# Designing a minibinder against heat shock protein 70

A leucine at the end of a target strand stands out in this site: the starting binder both hydrogen-bonds to its backbone and packs against it. The target is a portion of eukaryotic heat shock protein 70, and the binder has 92 residues. All structures and changes in binding here come from computation, not experiment.

Target sequence: PTKGEGPAIGIDLGTTYSCVGVWQHDRVEIIANDQGNRTTPSYVAFTDSERLIGDAAKNQVAMNPINTVFDARVVDPSLVARFLLG

Starting binder: LSVESKQSPPYPGGYLNAEYIVRMGERILPVFINSSTPVESKLELLDKLYIAELLLKRAIKYFERLGDKEVVEALKEVLRRVKELAEEVERQ

That leucine is target L13. A binder strand pairs with target I9 through L13, while the binder's first helix lies across the neighboring surface. Each variant is made from, and compared with, the incumbent, the best design so far.

## Variant 1

What does L to Y at position 55, in the binder's first helix, do?

Prediction: Computed binding goes down sharply. L55 nestles against target I11, S18, C19 and V20, whereas the variant cannot be placed reliably. Tyrosine is probably too large for this mostly nonpolar pocket.

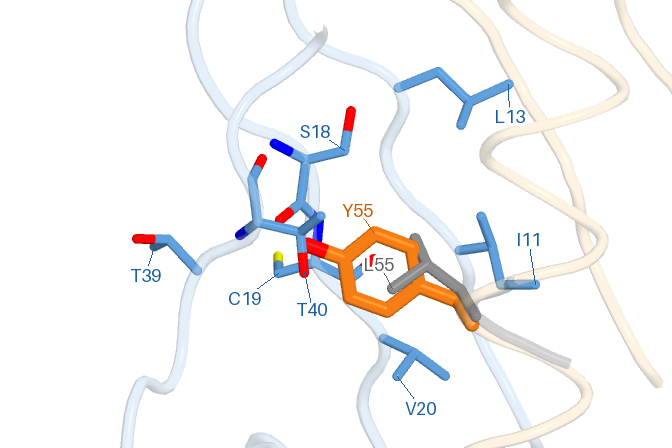
L (gray) to Y (orange) at position 55, overlaid on the earlier pose, with target I11, S18, C19 and V20 (blue). Here and below, any dashes link polar atoms that lie close in one sampled model; some don't hold up in repeat predictions, and the text doesn't count them.

## Variant 2

Does N to K at position 34, in the pairing strand, matter?

Prediction: Computed binding holds level. Either residue hydrogen-bonds to target I11 and L13 through its backbone, which may explain the indifference, although the binder shifts.

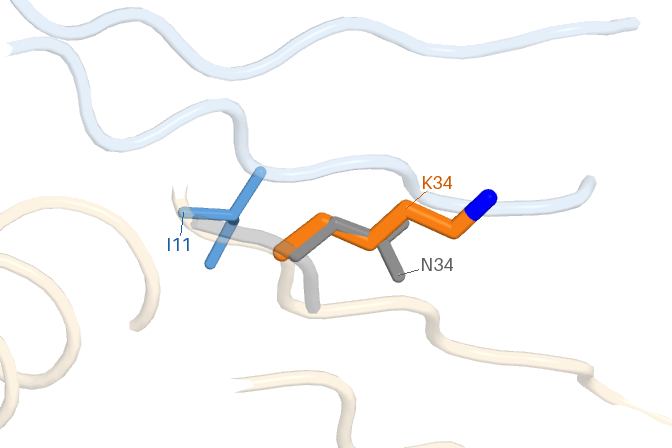
N to K at position 34, with target I11.

## Variant 3

How does R to Q at position 58, in the first helix, fare?

Prediction: The variant outperforms in silico and becomes the incumbent. Arginine touches target I31 and N33 and hydrogen-bonds to T40; glutamine keeps only N33, and the binder repositions. These reduced contacts do not explain the gain.

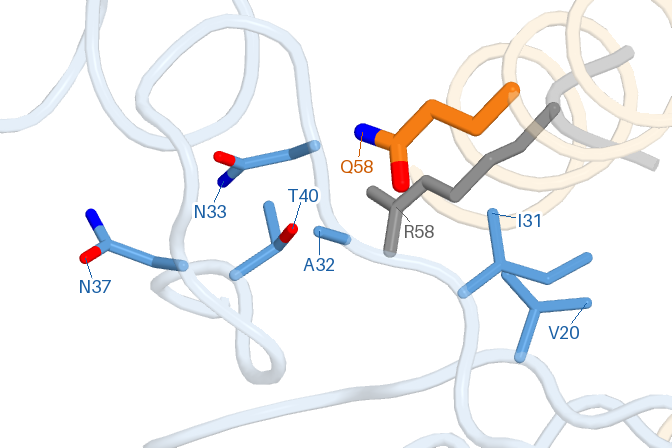
R to Q at position 58, with target I31, N33 and T40.

## Variant 4

With binder Q58 in place, what comes of N to K at position 34?

Prediction: The replacement is again computed to be neutral. The pose moves, but the backbone bonds to target I11 and L13 persist.

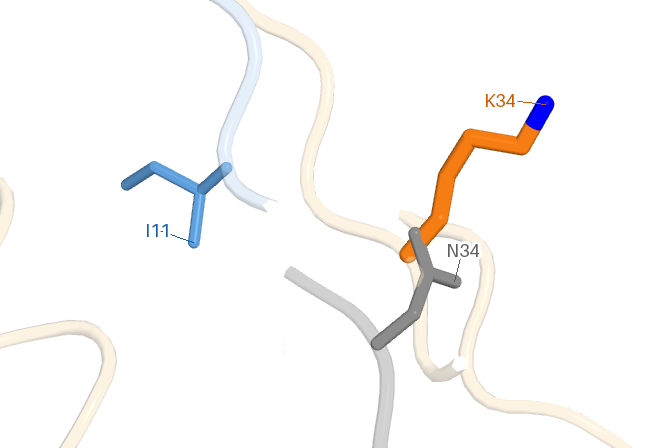
N to K at position 34, beside target I11.

## Variant 5

What follows from Y to L at position 50, in the first helix?

Prediction: The variant is predicted to bind about equally well. Leucine retains target R51 and I53 but gives up V44, and binder E53 loses its salt bridge to R51. Neither lost contact appears essential.

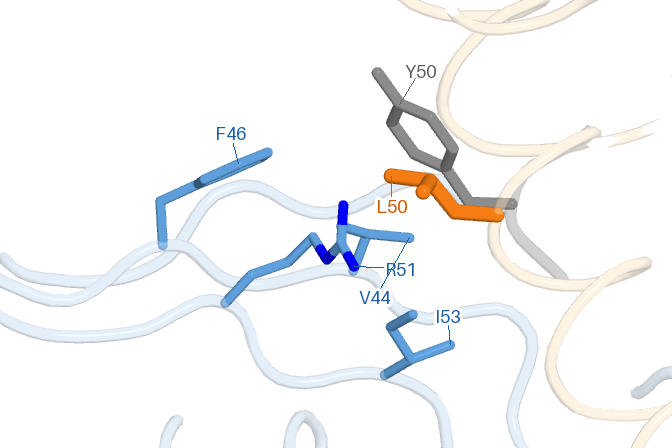
Y to L at position 50, with target V44, R51 and I53.

## Variant 6

What if the first helix takes both K to Y at position 48 and L to W at position 54?

Prediction: Computed binding goes up, and both replacements carry forward. Y48 rests on target L13, as lysine does. L54 meets only target I53, while W54 also reaches N33, D34 and T40. The binder shifts, its Y50 leaving target I53 and its Q58 leaving N33. The broad tryptophan ring plausibly helps, but neither replacement is tested alone.

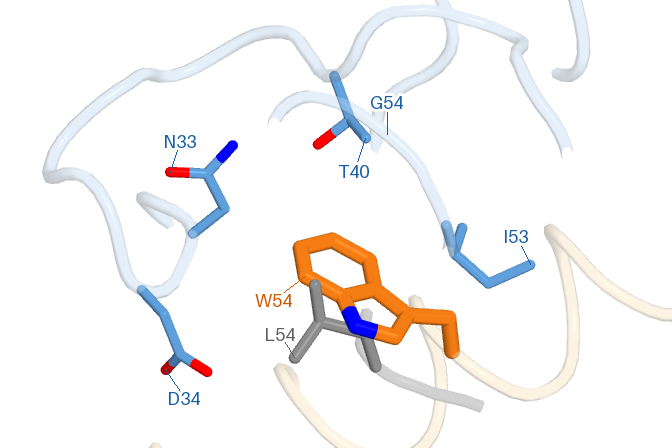
L to W at position 54, with target N33, D34, T40 and I53.

## Variant 7

How does F to L at position 63, late in the first helix, compare?

Prediction: It matches the incumbent in silico. Phenylalanine lies against target P7, I9 and V22; leucine only grazes I9. Target D34 gains contact with binder W54 and loses its salt bridge to binder K61. Why the lost packing costs so little is unclear.

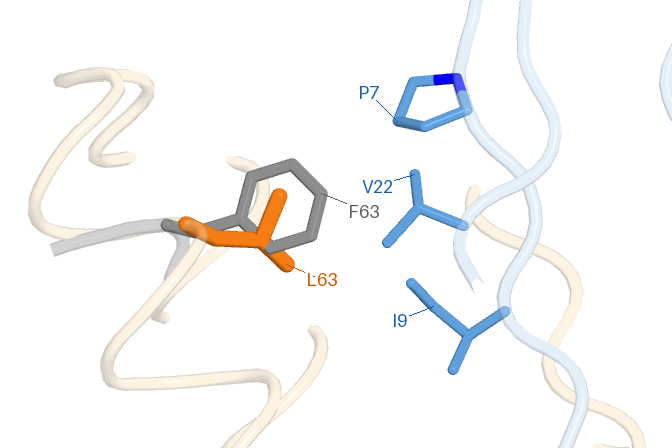
F to L at position 63, with target P7, I9 and V22.

## Variant 8

What is the effect of S to R at position 36, in the loop after the pairing strand?

Prediction: Computed binding is essentially unchanged. Arginine preserves backbone pairing with target L13, touches G14, forms a salt bridge with D12 and hydrogen-bonds to the Y17 backbone. Serine's additional bond to L13 disappears, which, with the cost of ordering a flexible side chain, may offset the gains.

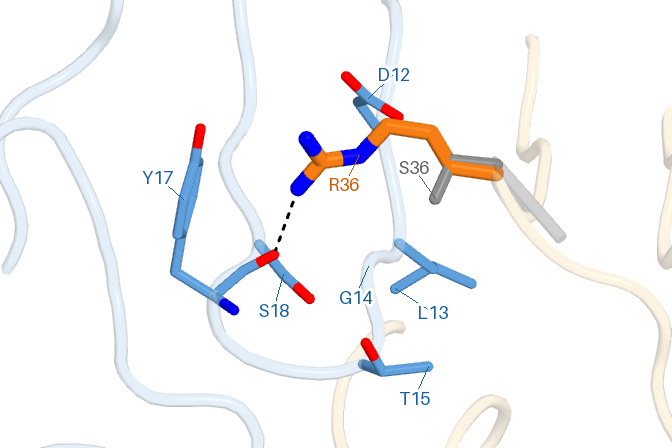
S to R at position 36, with target D12, L13, G14 and Y17.

## Variant 9

What happens with E to R at position 53, in the first helix?

Prediction: The replacement is computed to be strongly unfavorable. Glutamate forms a salt bridge with target R51, whereas arginine puts a positive charge beside it. Since variant 5 loses that bridge harmlessly, repulsion is the likelier cause.

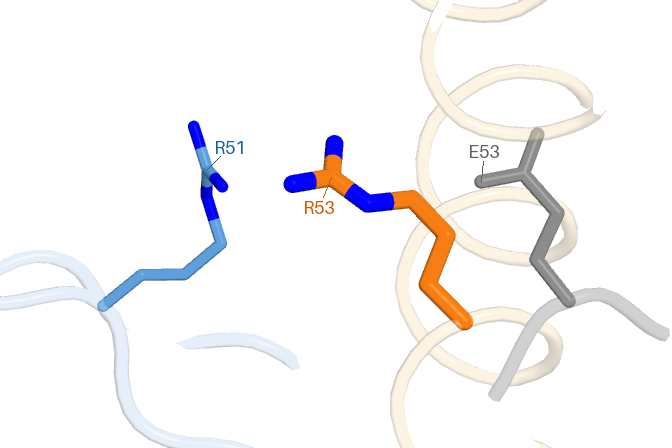
E to R at position 53, with target R51.

## Variant 10

Does L to W at position 43, early in the first helix, make a difference?

Prediction: The variant performs much like the incumbent in silico. Leucine touches target R82, while tryptophan finds no lasting partner. The binder shifts, and its Q58 regains target N33. The R82 contact seems dispensable.

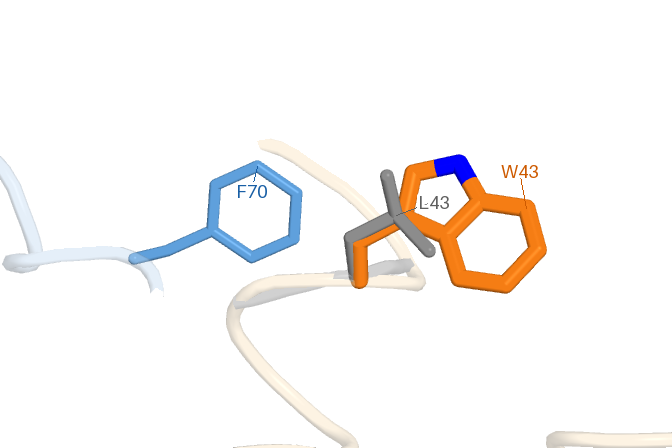
L to W at position 43, with the old binder overlaid on the new pose and target F70 shown.

## Variant 11

Where does D to Y at position 47, in the first helix, lead?

Prediction: This variant is predicted to bind better and takes over as incumbent. Aspartate contacts only target V44. Tyrosine spans S42, V44, V69 and A72 and hydrogen-bonds to the S42 backbone. A ring with a polar tip likely suits this largely nonpolar patch better than a charge does.

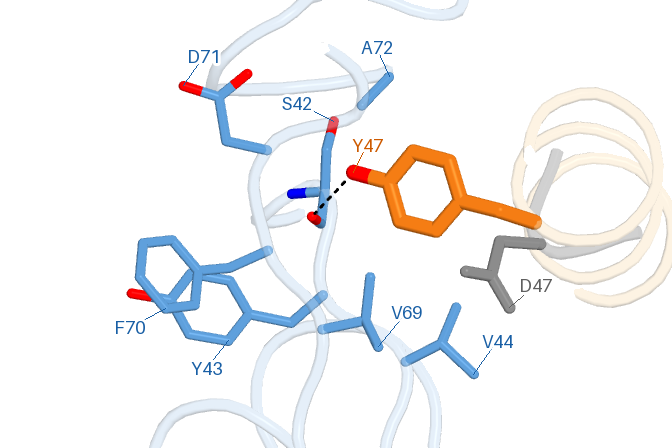
D to Y at position 47, with target S42, V44, V69 and A72.

## Variant 12

What about L to F at both position 16, in a binder loop, and position 43?

Prediction: Together they are computed to be neutral. Either residue at 16 merely brushes target L13. In this incumbent L43 meets target P77 and V80, and F43 keeps only V80, so the rings add no evident packing.

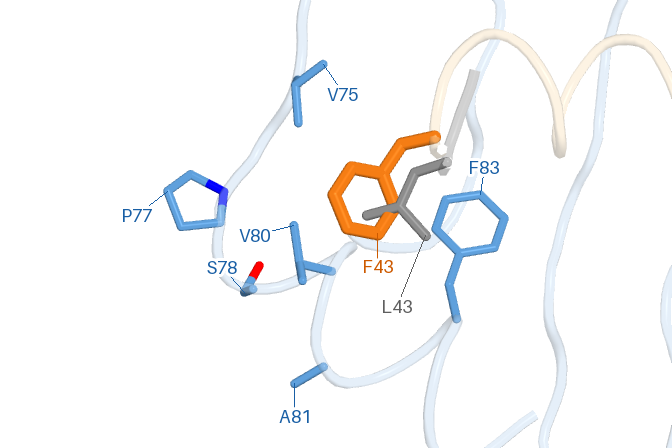
L to F at position 43, with target P77 and V80.

## Variant 13

How does the pairing strand respond to N to Y at position 34?

Prediction: Computed binding stays about where it is. Tyrosine makes the same backbone bonds to target I11 and L13 as asparagine and lysine, suggesting that the main chain does the work here.

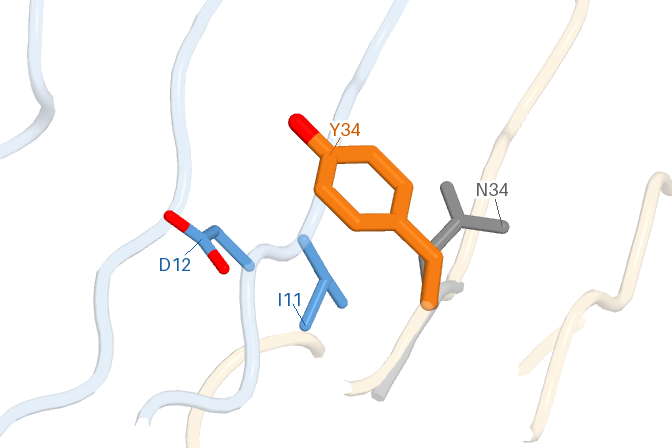
N to Y at position 34, with target I11 and D12.

## Variant 14

What results from Y to A at position 47 together with W to L at position 54?

Prediction: The pair underperforms in silico. Alanine loses tyrosine's hydrogen bond and scarcely reaches target V44 and V69; leucine keeps I53 but lets go of N33, D34 and T40. Binder E53 and Q58 also lose polar links, though L43 and Y50 gain contacts. Reduced aromatic coverage is a likely cause, but each replacement's share is unknown.

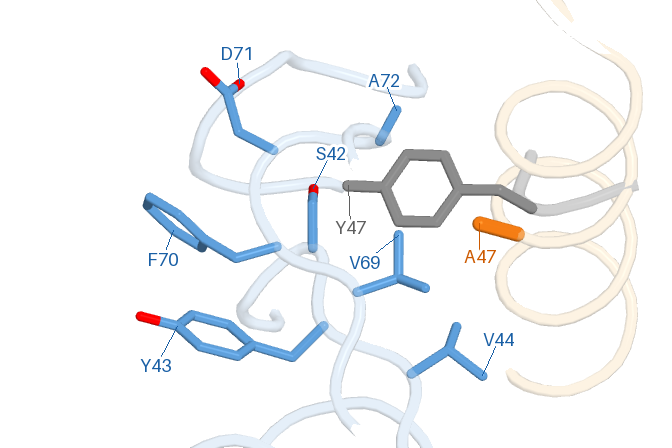
Y to A at position 47, with target S42, V44, V69 and A72.

## Variant 15

Does T to S at position 37, in the loop before the first helix, alter anything?

Prediction: The variant is predicted to bind similarly. Threonine leans on target T15, which serine hardly reaches, so the extra methyl group apparently contributes little.

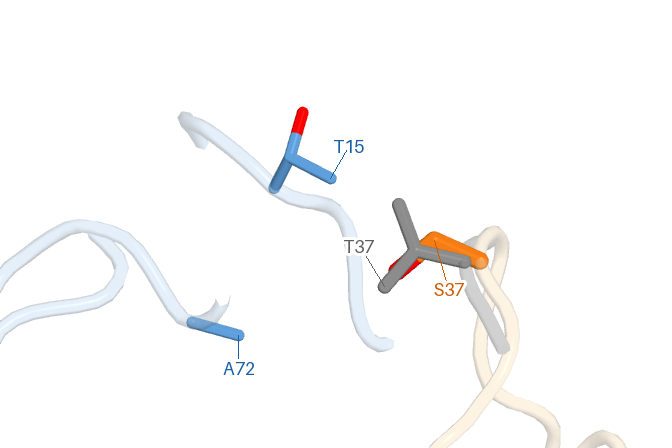
T to S at position 37, with target T15 and A72.

## Variant 16

What does P to I at position 30, in the pairing strand, bring?

Prediction: Computed binding shows no clear change. Isoleucine gives up proline's packing on target A8, keeps the backbone bond to I9 and adds another to P7, as an amide hydrogen now permits. Binder I28 also pairs with target G6. Longer pairing may simply balance lost packing and rigidity.

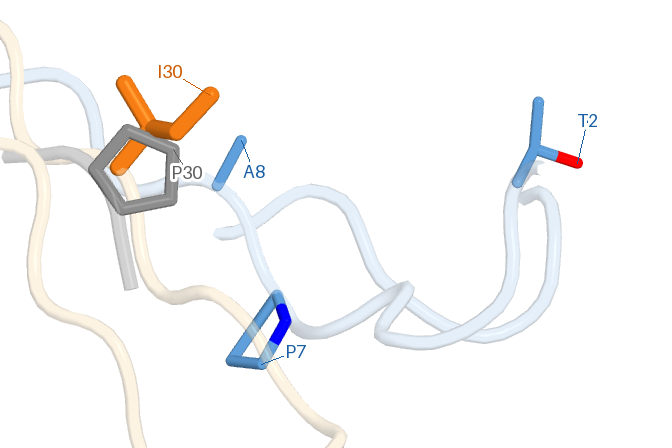
P to I at position 30, with target P7 and A8.

## Variant 17

How does Q to R at position 58, restoring the starting residue, turn out?

Prediction: The reversal is predicted to bind worse, consistent with variant 3. Arginine trades glutamine's hydrogen bond to the target D34 backbone for one to T40 and adds contact with V20 and I31, while binder W54 loses N33 and T40. Competition with W54 may contribute, but cannot explain glutamine's earlier advantage beside L54.

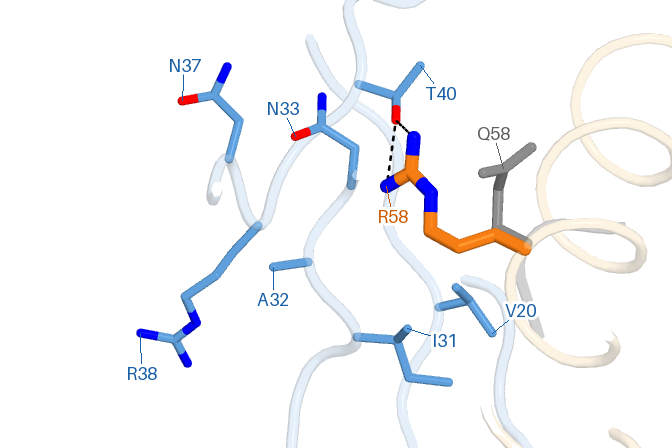
Q to R at position 58, with target V20, I31, N33 and T40.

## Variant 18

What is the outcome of I to M at position 51, in the first helix?

Prediction: The replacement is computed to be unfavorable. Both residues touch target S42 and V44, but methionine exchanges L13 for I53. Binder Y47 gains a hydrogen bond to the target D71 backbone, yet the branched isoleucine's fit against L13 probably matters more.

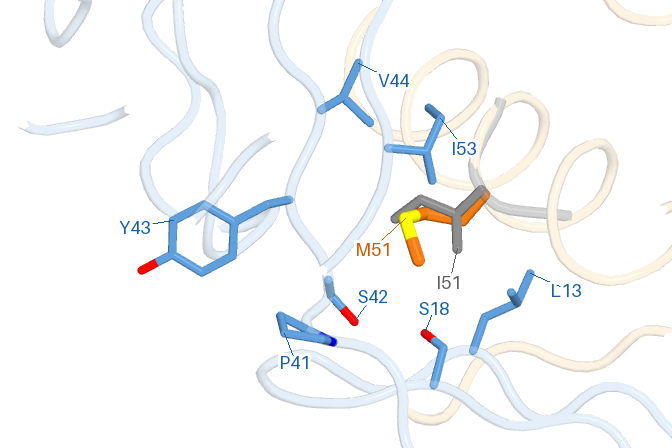
I to M at position 51, with target L13, S42, V44 and I53.

## Which design comes out ahead?

Variant 11 is the overall best, with a confidently modelled interface, and is predicted to bind far better than the start. It carries D to Y at position 47, K to Y at 48, L to W at 54 and R to Q at 58.

Final binder: LSVESKQSPPYPGGYLNAEYIVRMGERILPVFINSSTPVESKLELLYYLYIAEWLLKQAIKYFERLGDKEVVEALKEVLRRVKELAEEVERQ

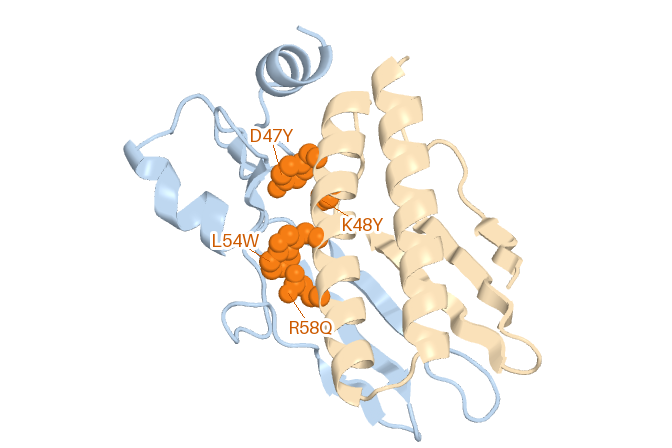
The final complex, with the target pale blue, the binder pale orange and the replaced side chains as orange spheres.

## What does this target want from a binder?

The predictions favor a strand paired with target I9 through L13, beside a helix presenting nonpolar and aromatic side chains. Binder positions 30, 32, 34 and 36 supply the backbone bonds, and the replacements tried at 30, 34 and 36 make little difference.

On the helix, they favor tyrosine at 47 against target S42, V44, V69 and A72, branched isoleucine at 51 against L13, and leucine at 55 in the pocket by I11 and V20. Binder Y48 and W54 are favored as a pair, and neutral glutamine is preferred to arginine at 58. Positions 37, 43, 50 and 63 tolerate the replacements tried.

The predictions argue against a bulky ring at 55, a positive charge at 53 facing target R51, methionine at 51, and shrinking 47 and 54 together. Extra contacts alone, as arginine shows at 36 and 58, do not ensure better computed binding.